Q: The target is the DUF3850 domain-containing protein from Fusobacterium.

Target sequence: MKQVITFKSNPDYYEKEKLGLKCNTVRVFELCDDREYILRDIMSEEIKKEDVVLKIENNETGETFERMISDLTFFATNGVEIYVISWIHKDEVV

Starting nanobody binder, numbered sequentially: QVQLQESGGGLVQAGGSLRLSCAASGSTLAGYSMGWYRQAPGKQREFVAISRGGETDEAGSVKGRFTISRDNAKNTVYLQMNSLEPEDTAVYYCNVAYETSLYWGQGTQVTVSA

This is the structural model for those sequences.
């Protein structure tokens, strides 16, 4: 059973992401965001990244597509924690 | 590089209180997120509380009962646990996000008896 995390993109980024011209999203989370806790569980190997579906949503139209996570990079600097979530273009999610 | 030492766990009766401590060494962690997770037998590890950027949050299941705090001068984070219930029985882990890694302590057992 797969968990879904959704990231909203403005239309310009959404189109690049959908077309495979951009295969990542870079996020900083506010506290209480369950998506961050799921990503941390992937990093600590409590869950497998293959068990998570990445959903990208156009924040104006509501259109979406789904991808599989290929890589997750984390940078903690003083006061800021940055996640780079990368995916495989056109991968089908079952 | 970063090492975390939890303390303060133990056996307590329902309705009681415990205060967990987690001392960090190897680097100054002021400004980095520090937090607490717990794992009950047969369950996945779950979020309990986090302190980041001068802000704090606690999981909904413990909100109002547990409070995270930190003392940056001692490089230490605390979890004050009040109104403990048997469902709070778990190994409690300290966590810090530092540079490119998450660091975890060894865990401290908390057991709440009816």
């Amino acid at each position: 059973m797969k968990q879904v995390i959704t990231f909203k993109s403005n239309p310009d980024y959404y189109e690049k992401e959908k077309l495979g011209l951009k295969c990542n999203t870079v996020r900083v989370f506010e506290l209480c965001d369950d998506r961050e806790y799921i990503l941390r569980d992937i990093m600590s190997e409590e869950i497998k990244k293959e068990d998570v579906v990445l959903k990208i949503e156009n924040n104006e139209t509501g259109e979406t597509f789904e991808r599989m996570i290929s890589d997750l990079t984390f940078f903690a600097t003083n006061g800021v924690e940055i996640y780079v979530i990368s995916w495989i273009h056109k991968d089908e999610v079952v | 590089q970063v090492q975390l030492q939890e303390s303060g766990g133990g056996l307590v009766q329902a309705g009681g209180s415990l205060r967990l401590s987690c001392a960090a060494s190897g680097s100054t962690l002021a400004g980095y997120s520090m937090g607490w997770y717990r794992q009950a037998p047969g369950k996945q590890r779950e979020f309990v509380a986090i302190s980041r950027g001068g802000e704090t949050d606690e999981a909904g299941s413990v909100k109002g009962r547990f409070t995270i705090s930190r003392d940056n001068a001692k490089n230490t984070v605390y979890l004050q646990m009040n109104s403990l219930e048997p469902e709070d029985t778990a190994v409690y882990y300290c966590n810090v996000a530092y540079e490119t890694s998450l660091y975890w302590g060894q865990g401290t057992q908390v057991t709440v008896s009816a």

A: Every structure and outcome here is a model's prediction, not a laboratory measurement.

Q: The first step is p.Tyr32Asp + p.Ser33Lys in the binder's CDR1. Tyr32 rests against target Ala76 and Thr77, while Ser33 hydrogen-bonds to target Arg40 and Glu81. What happens?

A: Predicted affinity is lower, and no reliable binding arrangement emerges. Losing the ring or putting lysine near target Arg40 could be responsible.

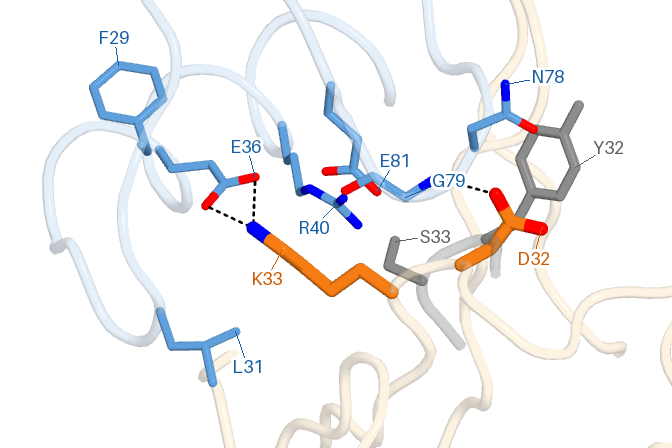
Binder p.Tyr32Asp + p.Ser33Lys near target Arg40 and Glu81, with old side chains gray, new ones orange and target residues blue. The close-ups each come from a single predicted structure, whose polar contacts are dashed; the description keeps to bonds found in a majority of the models.

Q: What about p.Glu55Ala in CDR2, where the glutamate grazes target Leu31?

A: It is predicted to be harmless, but no improvement. Alanine makes no lasting contact, suggesting a peripheral position. Glu55 stays.

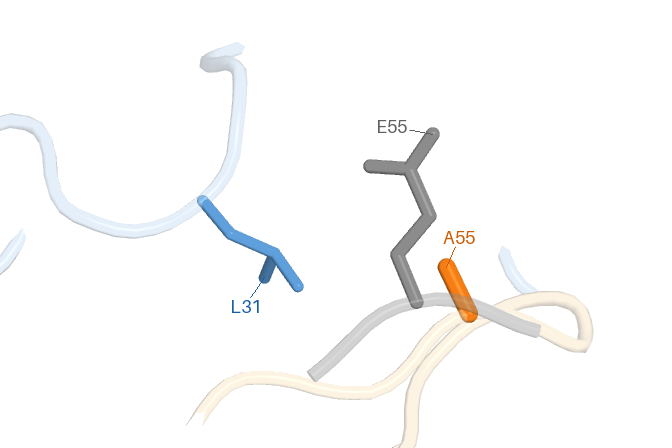
Binder p.Glu55Ala beside target Leu31.

Q: In p.Ile50Leu + p.Glu99Gly, CDR2's Ile50 touches target Leu31, and CDR3's Glu99 bonds backbone to backbone with target Ala76. How does that fare?

A: Predicted affinity is higher, and both replacements enter the working design. Leu50 also reaches target Tyr37 and Arg40, Gly99 keeps the backbone bond, and binder Tyr32 gains a hydrogen bond to target Asn78's backbone. Leucine's branching may fit better, though this step cannot apportion credit.

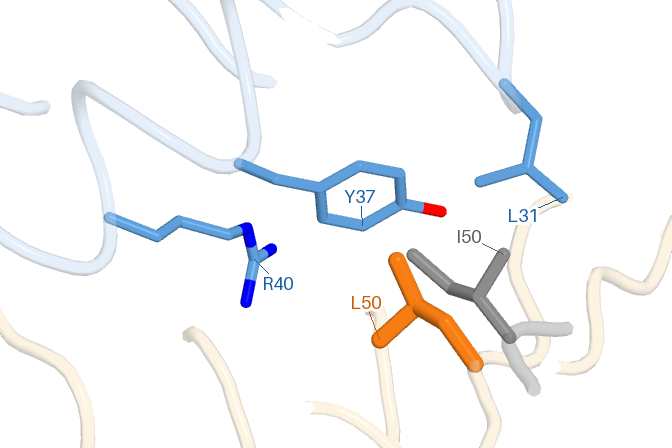
Binder p.Ile50Leu with target Leu31, Tyr37 and Arg40.

Q: Next is p.Ser33Asp + p.Leu102Thr. Ser33 hydrogen-bonds to target Glu81, and CDR3's Leu102 lies against target Arg40 and Met43.

A: The pair is expected to hurt badly, and the model cannot place the binder confidently. Aspartate may repel target Glu81, while threonine offers less hydrophobic surface.

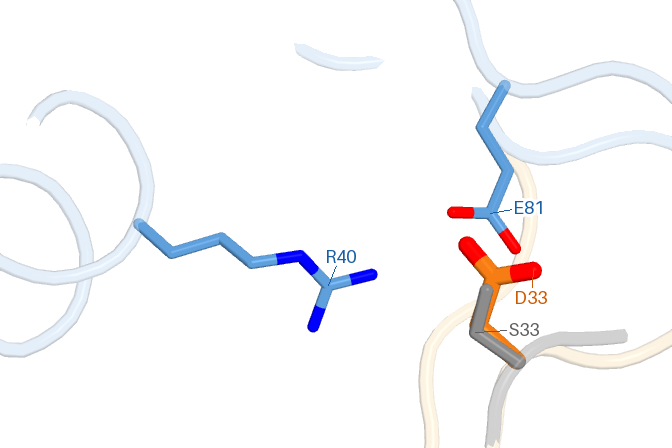
Binder p.Ser33Asp, overlaid on the earlier pose, near target Arg40 and Glu81.

Q: And p.Tyr32Leu + p.Asn95Ala? Tyr32 covers target Ala76, Thr77 and Asn78, bonding to the last one's backbone; CDR3's Asn95 hydrogen-bonds to target Arg40.

A: By the model, binding is far less likely, with no dependable pose. Neither new side chain can hydrogen-bond, which may explain it.

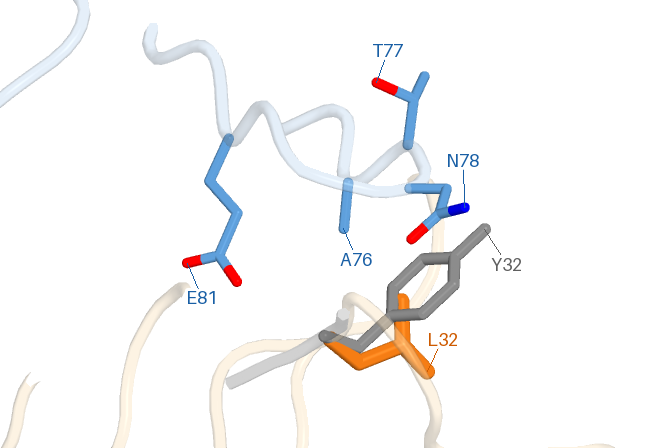
Binder p.Tyr32Leu, overlaid on the earlier pose, beside target Ala76, Thr77 and Asn78.

Q: What does p.Ser33Asn + p.Ala97Arg do? Ser33 bonds to target Glu81, and CDR3's Ala97 sits against target Phe74.

A: Predicted affinity is much lower, and the complex is uncertain. Both side chains grow, possibly crowding the interface, and arginine brings positive charge near target Arg40.

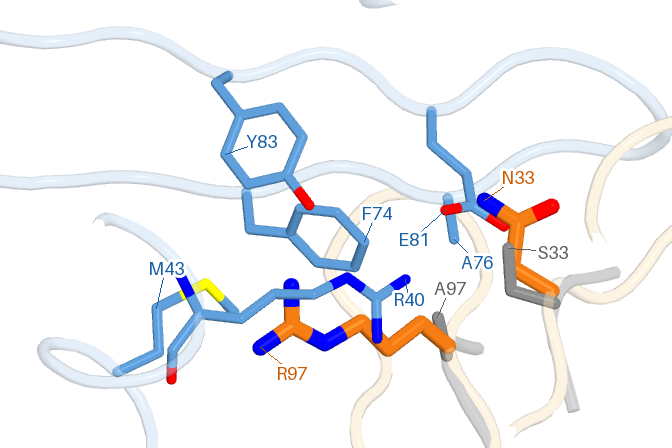
Binder p.Ser33Asn + p.Ala97Arg, overlaid on the earlier pose, near target Arg40, Phe74 and Glu81.

Q: In CDR3, Thr100 contacts target Phe75 and Ser101 brushes target Phe74. What comes of p.Thr100Pro + p.Ser101Thr?

A: This is predicted to be helpful, and both are kept. Their own contacts are unchanged. Elsewhere, binder Ala30's backbone bonds to target Asn78 and binder Leu102 reaches target Phe74, while the Tyr32 bond to target Asn78 and Ser33's backbone bond to target Glu81 disappear. Proline might stiffen the loop, but its effect is not isolated.

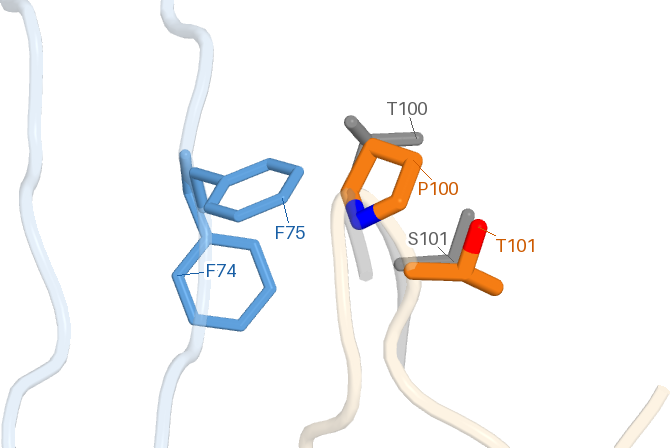
Binder p.Thr100Pro + p.Ser101Thr beside target Phe74 and Phe75.

Q: Consider p.Arg52Gln + p.Thr56Arg in CDR2. Arg52 forms salt bridges with target Glu36 and Glu81, bonds to target Phe29's backbone and touches target Leu31, despite target Arg40's like charge nearby. Thr56 skims target Leu31 and Cys32.

A: The model finds binding much less likely and settles on no clear arrangement. Neutral glutamine cannot form salt bridges, and an arginine at 56 apparently does not compensate.

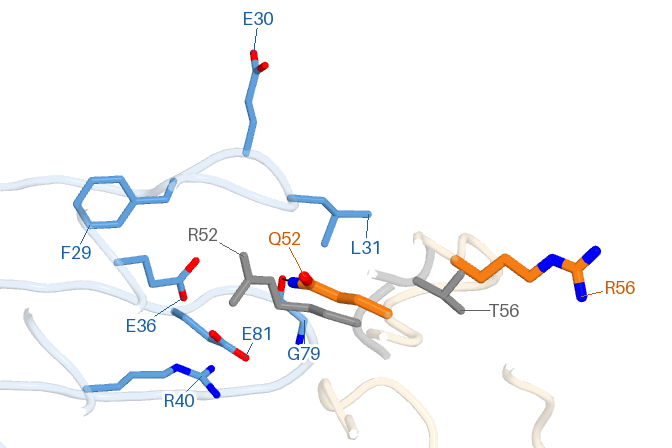
Binder p.Arg52Gln + p.Thr56Arg near target Leu31, Glu36 and Glu81.

Q: What of p.Asp57Asn? This CDR2 aspartate touches target Leu31 and Cys32 and hydrogen-bonds to target Tyr37.

A: It is expected to help, and joins the working design. Asn57 leaves target Cys32, keeps the other contacts and adds a hydrogen bond to target Leu31's backbone. The likely reason is that an amide can donate hydrogen bonds, which a carboxylate cannot.

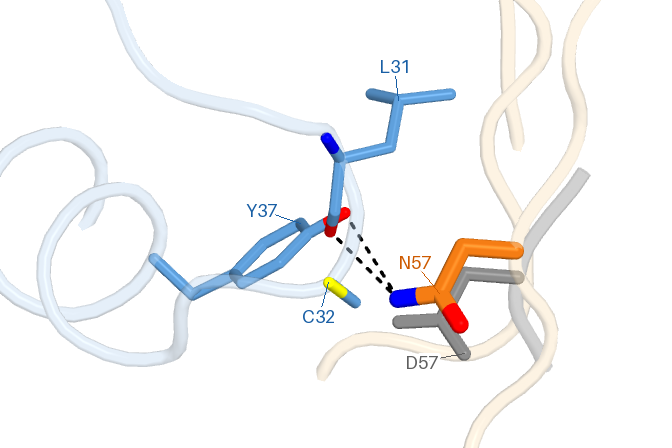
Binder p.Asp57Asn with target Leu31, Cys32 and Tyr37.

Q: Then p.Gly31His + p.Arg52Gly? CDR1's Gly31 bonds backbone to backbone with target Gly79, while Arg52 bridges target Glu36 and Glu81.

A: Predicted affinity is far lower, without a trustworthy pose. Removing the salt bridges is a plausible cause, though histidine may also disturb the close backbone approach.

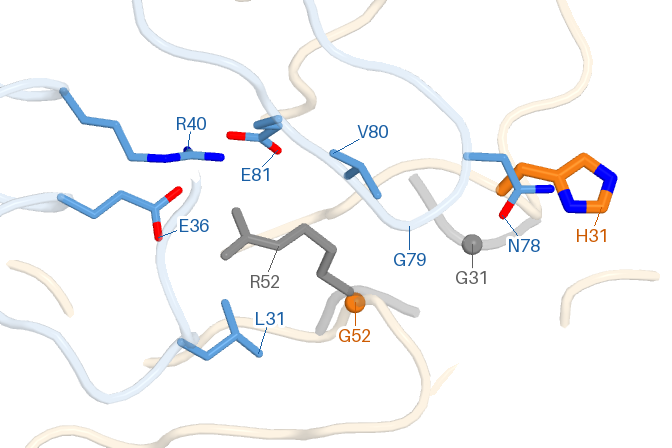
Binder p.Gly31His + p.Arg52Gly, overlaid on the earlier pose, near target Glu36, Gly79 and Glu81.

Q: How about p.Gly99Val + p.Thr101Phe? Gly99 holds target Ala76's backbone, and Thr101 only brushes target Phe74.

A: Together they are predicted to be very harmful, leaving the binder's placement unresolved. Added bulk may keep CDR3 from lying along the target strand.

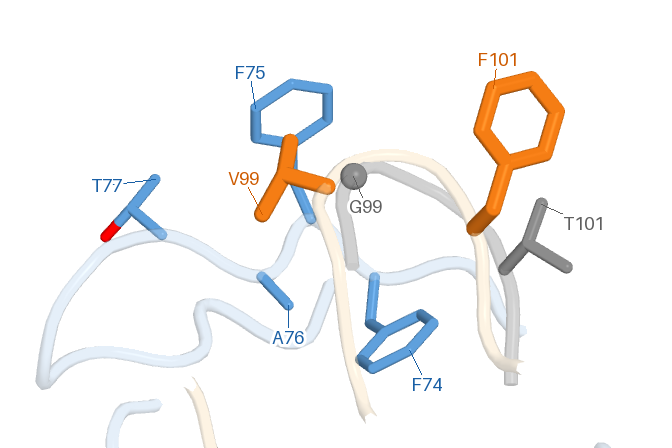
Binder p.Gly99Val + p.Thr101Phe, overlaid on the earlier pose, beside target Phe74, Phe75 and Ala76.

Q: Leu50 contacts target Leu31 and Tyr37, and Leu102 target Met43 and Phe74. What follows from p.Leu50Phe + p.Leu102Ile?

A: Predicted affinity is much lower. Phe50 trades target Tyr37 for Arg40, and Ile102 adds target Arg40. Binder Ala30, Asn57 and Asn95 lose their hydrogen bonds to target Asn78, Leu31's backbone and Arg40, respectively. The altered shapes may shift the whole binder.

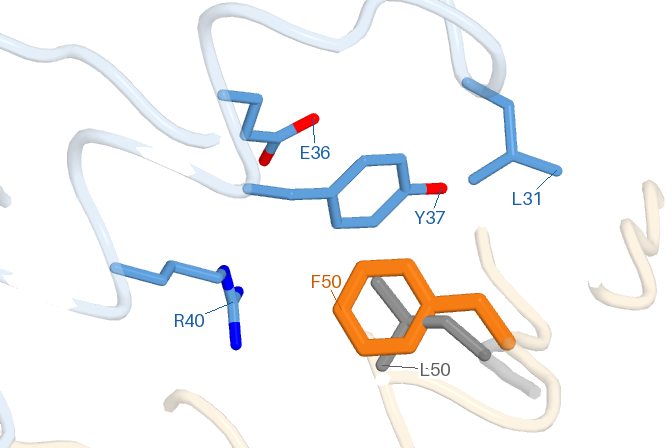
Binder p.Leu50Phe with target Leu31, Tyr37 and Arg40.

Q: And p.Gly99Glu, restoring the starting residue where glycine bonds to target Ala76's backbone?

A: This is expected to hurt greatly. Glu99 leans on target Phe75 and loses the backbone bond. Binder Ser33 regains its backbone bond to target Glu81, but Ala30 and Tyr32 lose target Asn78, and Arg52 loses target Gly79. Glutamate made the Ala76 bond in the starting design, so the need for glycine may depend on the remodelled loop.

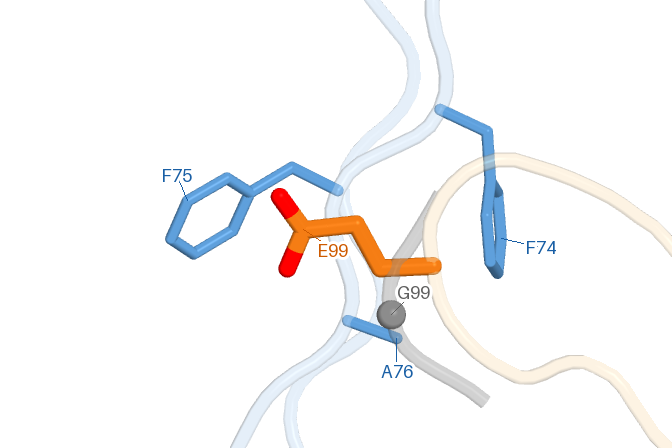
Binder p.Gly99Glu beside target Phe74, Phe75 and Ala76.

Q: Next, p.Gly31Ile + p.Ala97Leu. Gly31 pairs with target Gly79's backbone, and Ala97 touches target Phe74.

A: Binding is far less likely by the model, which offers no convincing complex. Either site may lack room for a branched side chain.

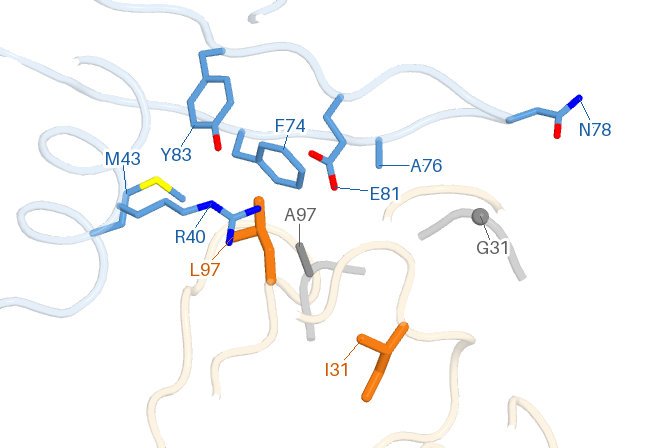
Binder p.Gly31Ile + p.Ala97Leu, overlaid near target Asn78 and Phe74.

Q: What about p.Tyr32Phe + p.Gly99Ser? Tyr32 lies across target Ala76 to Asn78, and Gly99 bonds to target Ala76.

A: Predicted affinity drops sharply, and no pose is well supported. Tyr32's hydroxyl has no hydrogen bond to the target in the working design, so the contacts do not readily explain this. Perhaps even serine is too much at 99.

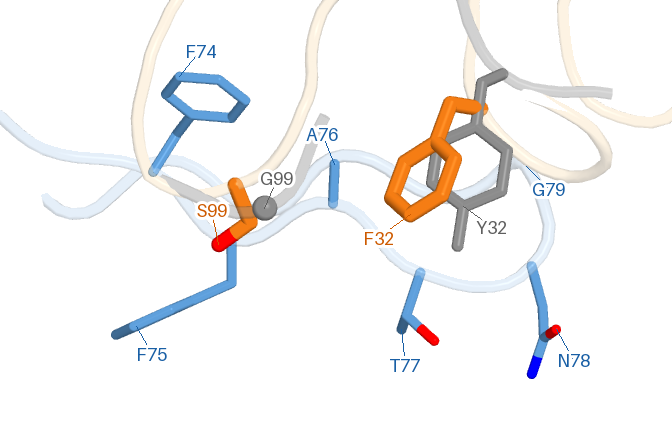
Binder p.Tyr32Phe + p.Gly99Ser beside target Ala76, Thr77 and Asn78.

Q: How does p.Ala97Glu fare, at the contact with target Phe74?

A: It is predicted to be very harmful on its own, with no credible arrangement. Burying a charge is probably costly, and limited space would also fit the arginine and leucine results.

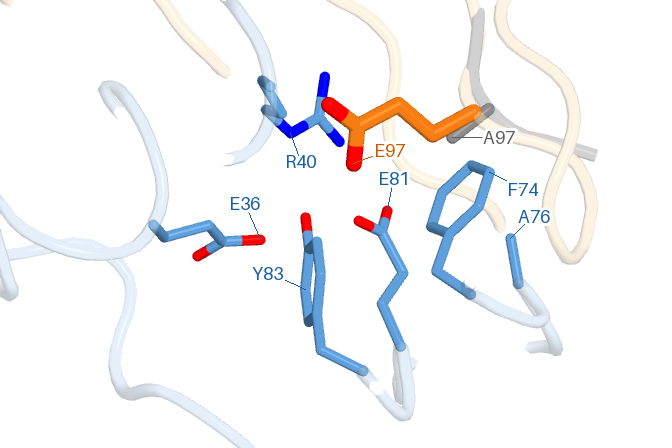
Binder p.Ala97Glu, overlaid on the earlier pose, near target Phe74 and Glu81.

Q: And p.Leu102Tyr, where leucine meets target Met43 and Phe74?

A: Predicted affinity is about the same, so leucine stays. Tyrosine keeps those contacts, reaches target Arg40 and hydrogen-bonds to target Tyr83, but binder Trp104 loses target Ser44. The gains and loss may cancel.

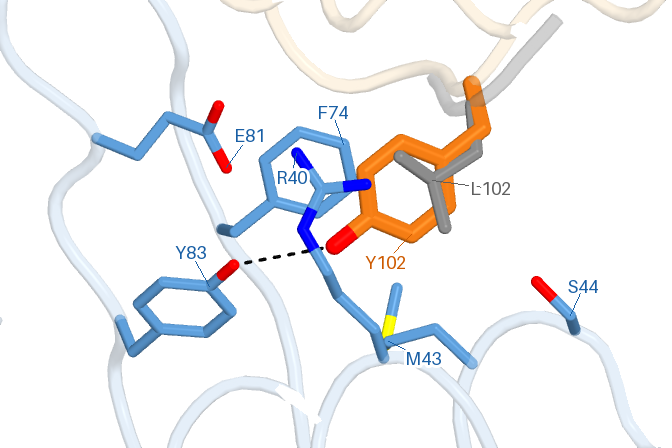
Binder p.Leu102Tyr with target Arg40, Met43, Phe74 and Tyr83.

Q: Which design is best overall?

A: The one carrying p.Ile50Leu + p.Asp57Asn + p.Glu99Gly + p.Thr100Pro + p.Ser101Thr. Its predicted affinity is far higher than the start's, and its interface is confidently modelled.

Final sequence: QVQLQESGGGLVQAGGSLRLSCAASGSTLAGYSMGWYRQAPGKQREFVALSRGGETNEAGSVKGRFTISRDNAKNTVYLQMNSLEPEDTAVYYCNVAYGPTLYWGQGTQVTVSA

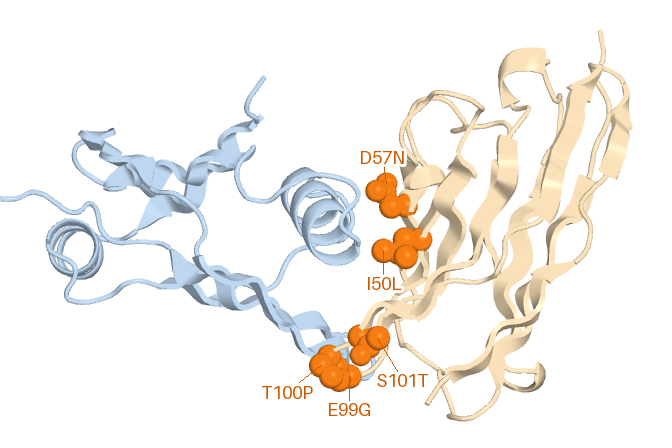
The final complex, with the target pale blue, the binder pale orange and the replaced side chains as orange spheres.

Q: What does this target want from a binder?

A: The predictions favor close backbone contact, with binder Gly31 against target Gly79 and Gly99 against target Ala76, plus a small Ala97 beside target Phe74. They favor a polar center, where binder Arg52 pairs with target Glu36 and Glu81, Ser33 bonds to target Arg40 and Glu81, and Asn95 bonds to target Arg40.

Around it, binder Leu50 and the neutral Asn57 suit target Leu31 and Tyr37, Tyr32 covers target Ala76 to Asn78, Pro100 meets target Phe75, and leucine or tyrosine at 102 covers target Met43 and Phe74. The unvaried framework residues Arg45, Phe47 and Trp104 meet target Glu46, Tyr37 and Ser44, respectively.

The predictions argue against enlarging binder positions 31, 33, 97 or 99, or giving up Tyr32 or Arg52. Of those warnings, only glutamate at 97 and at 99 rests on single replacements; the others are inferred from pairs.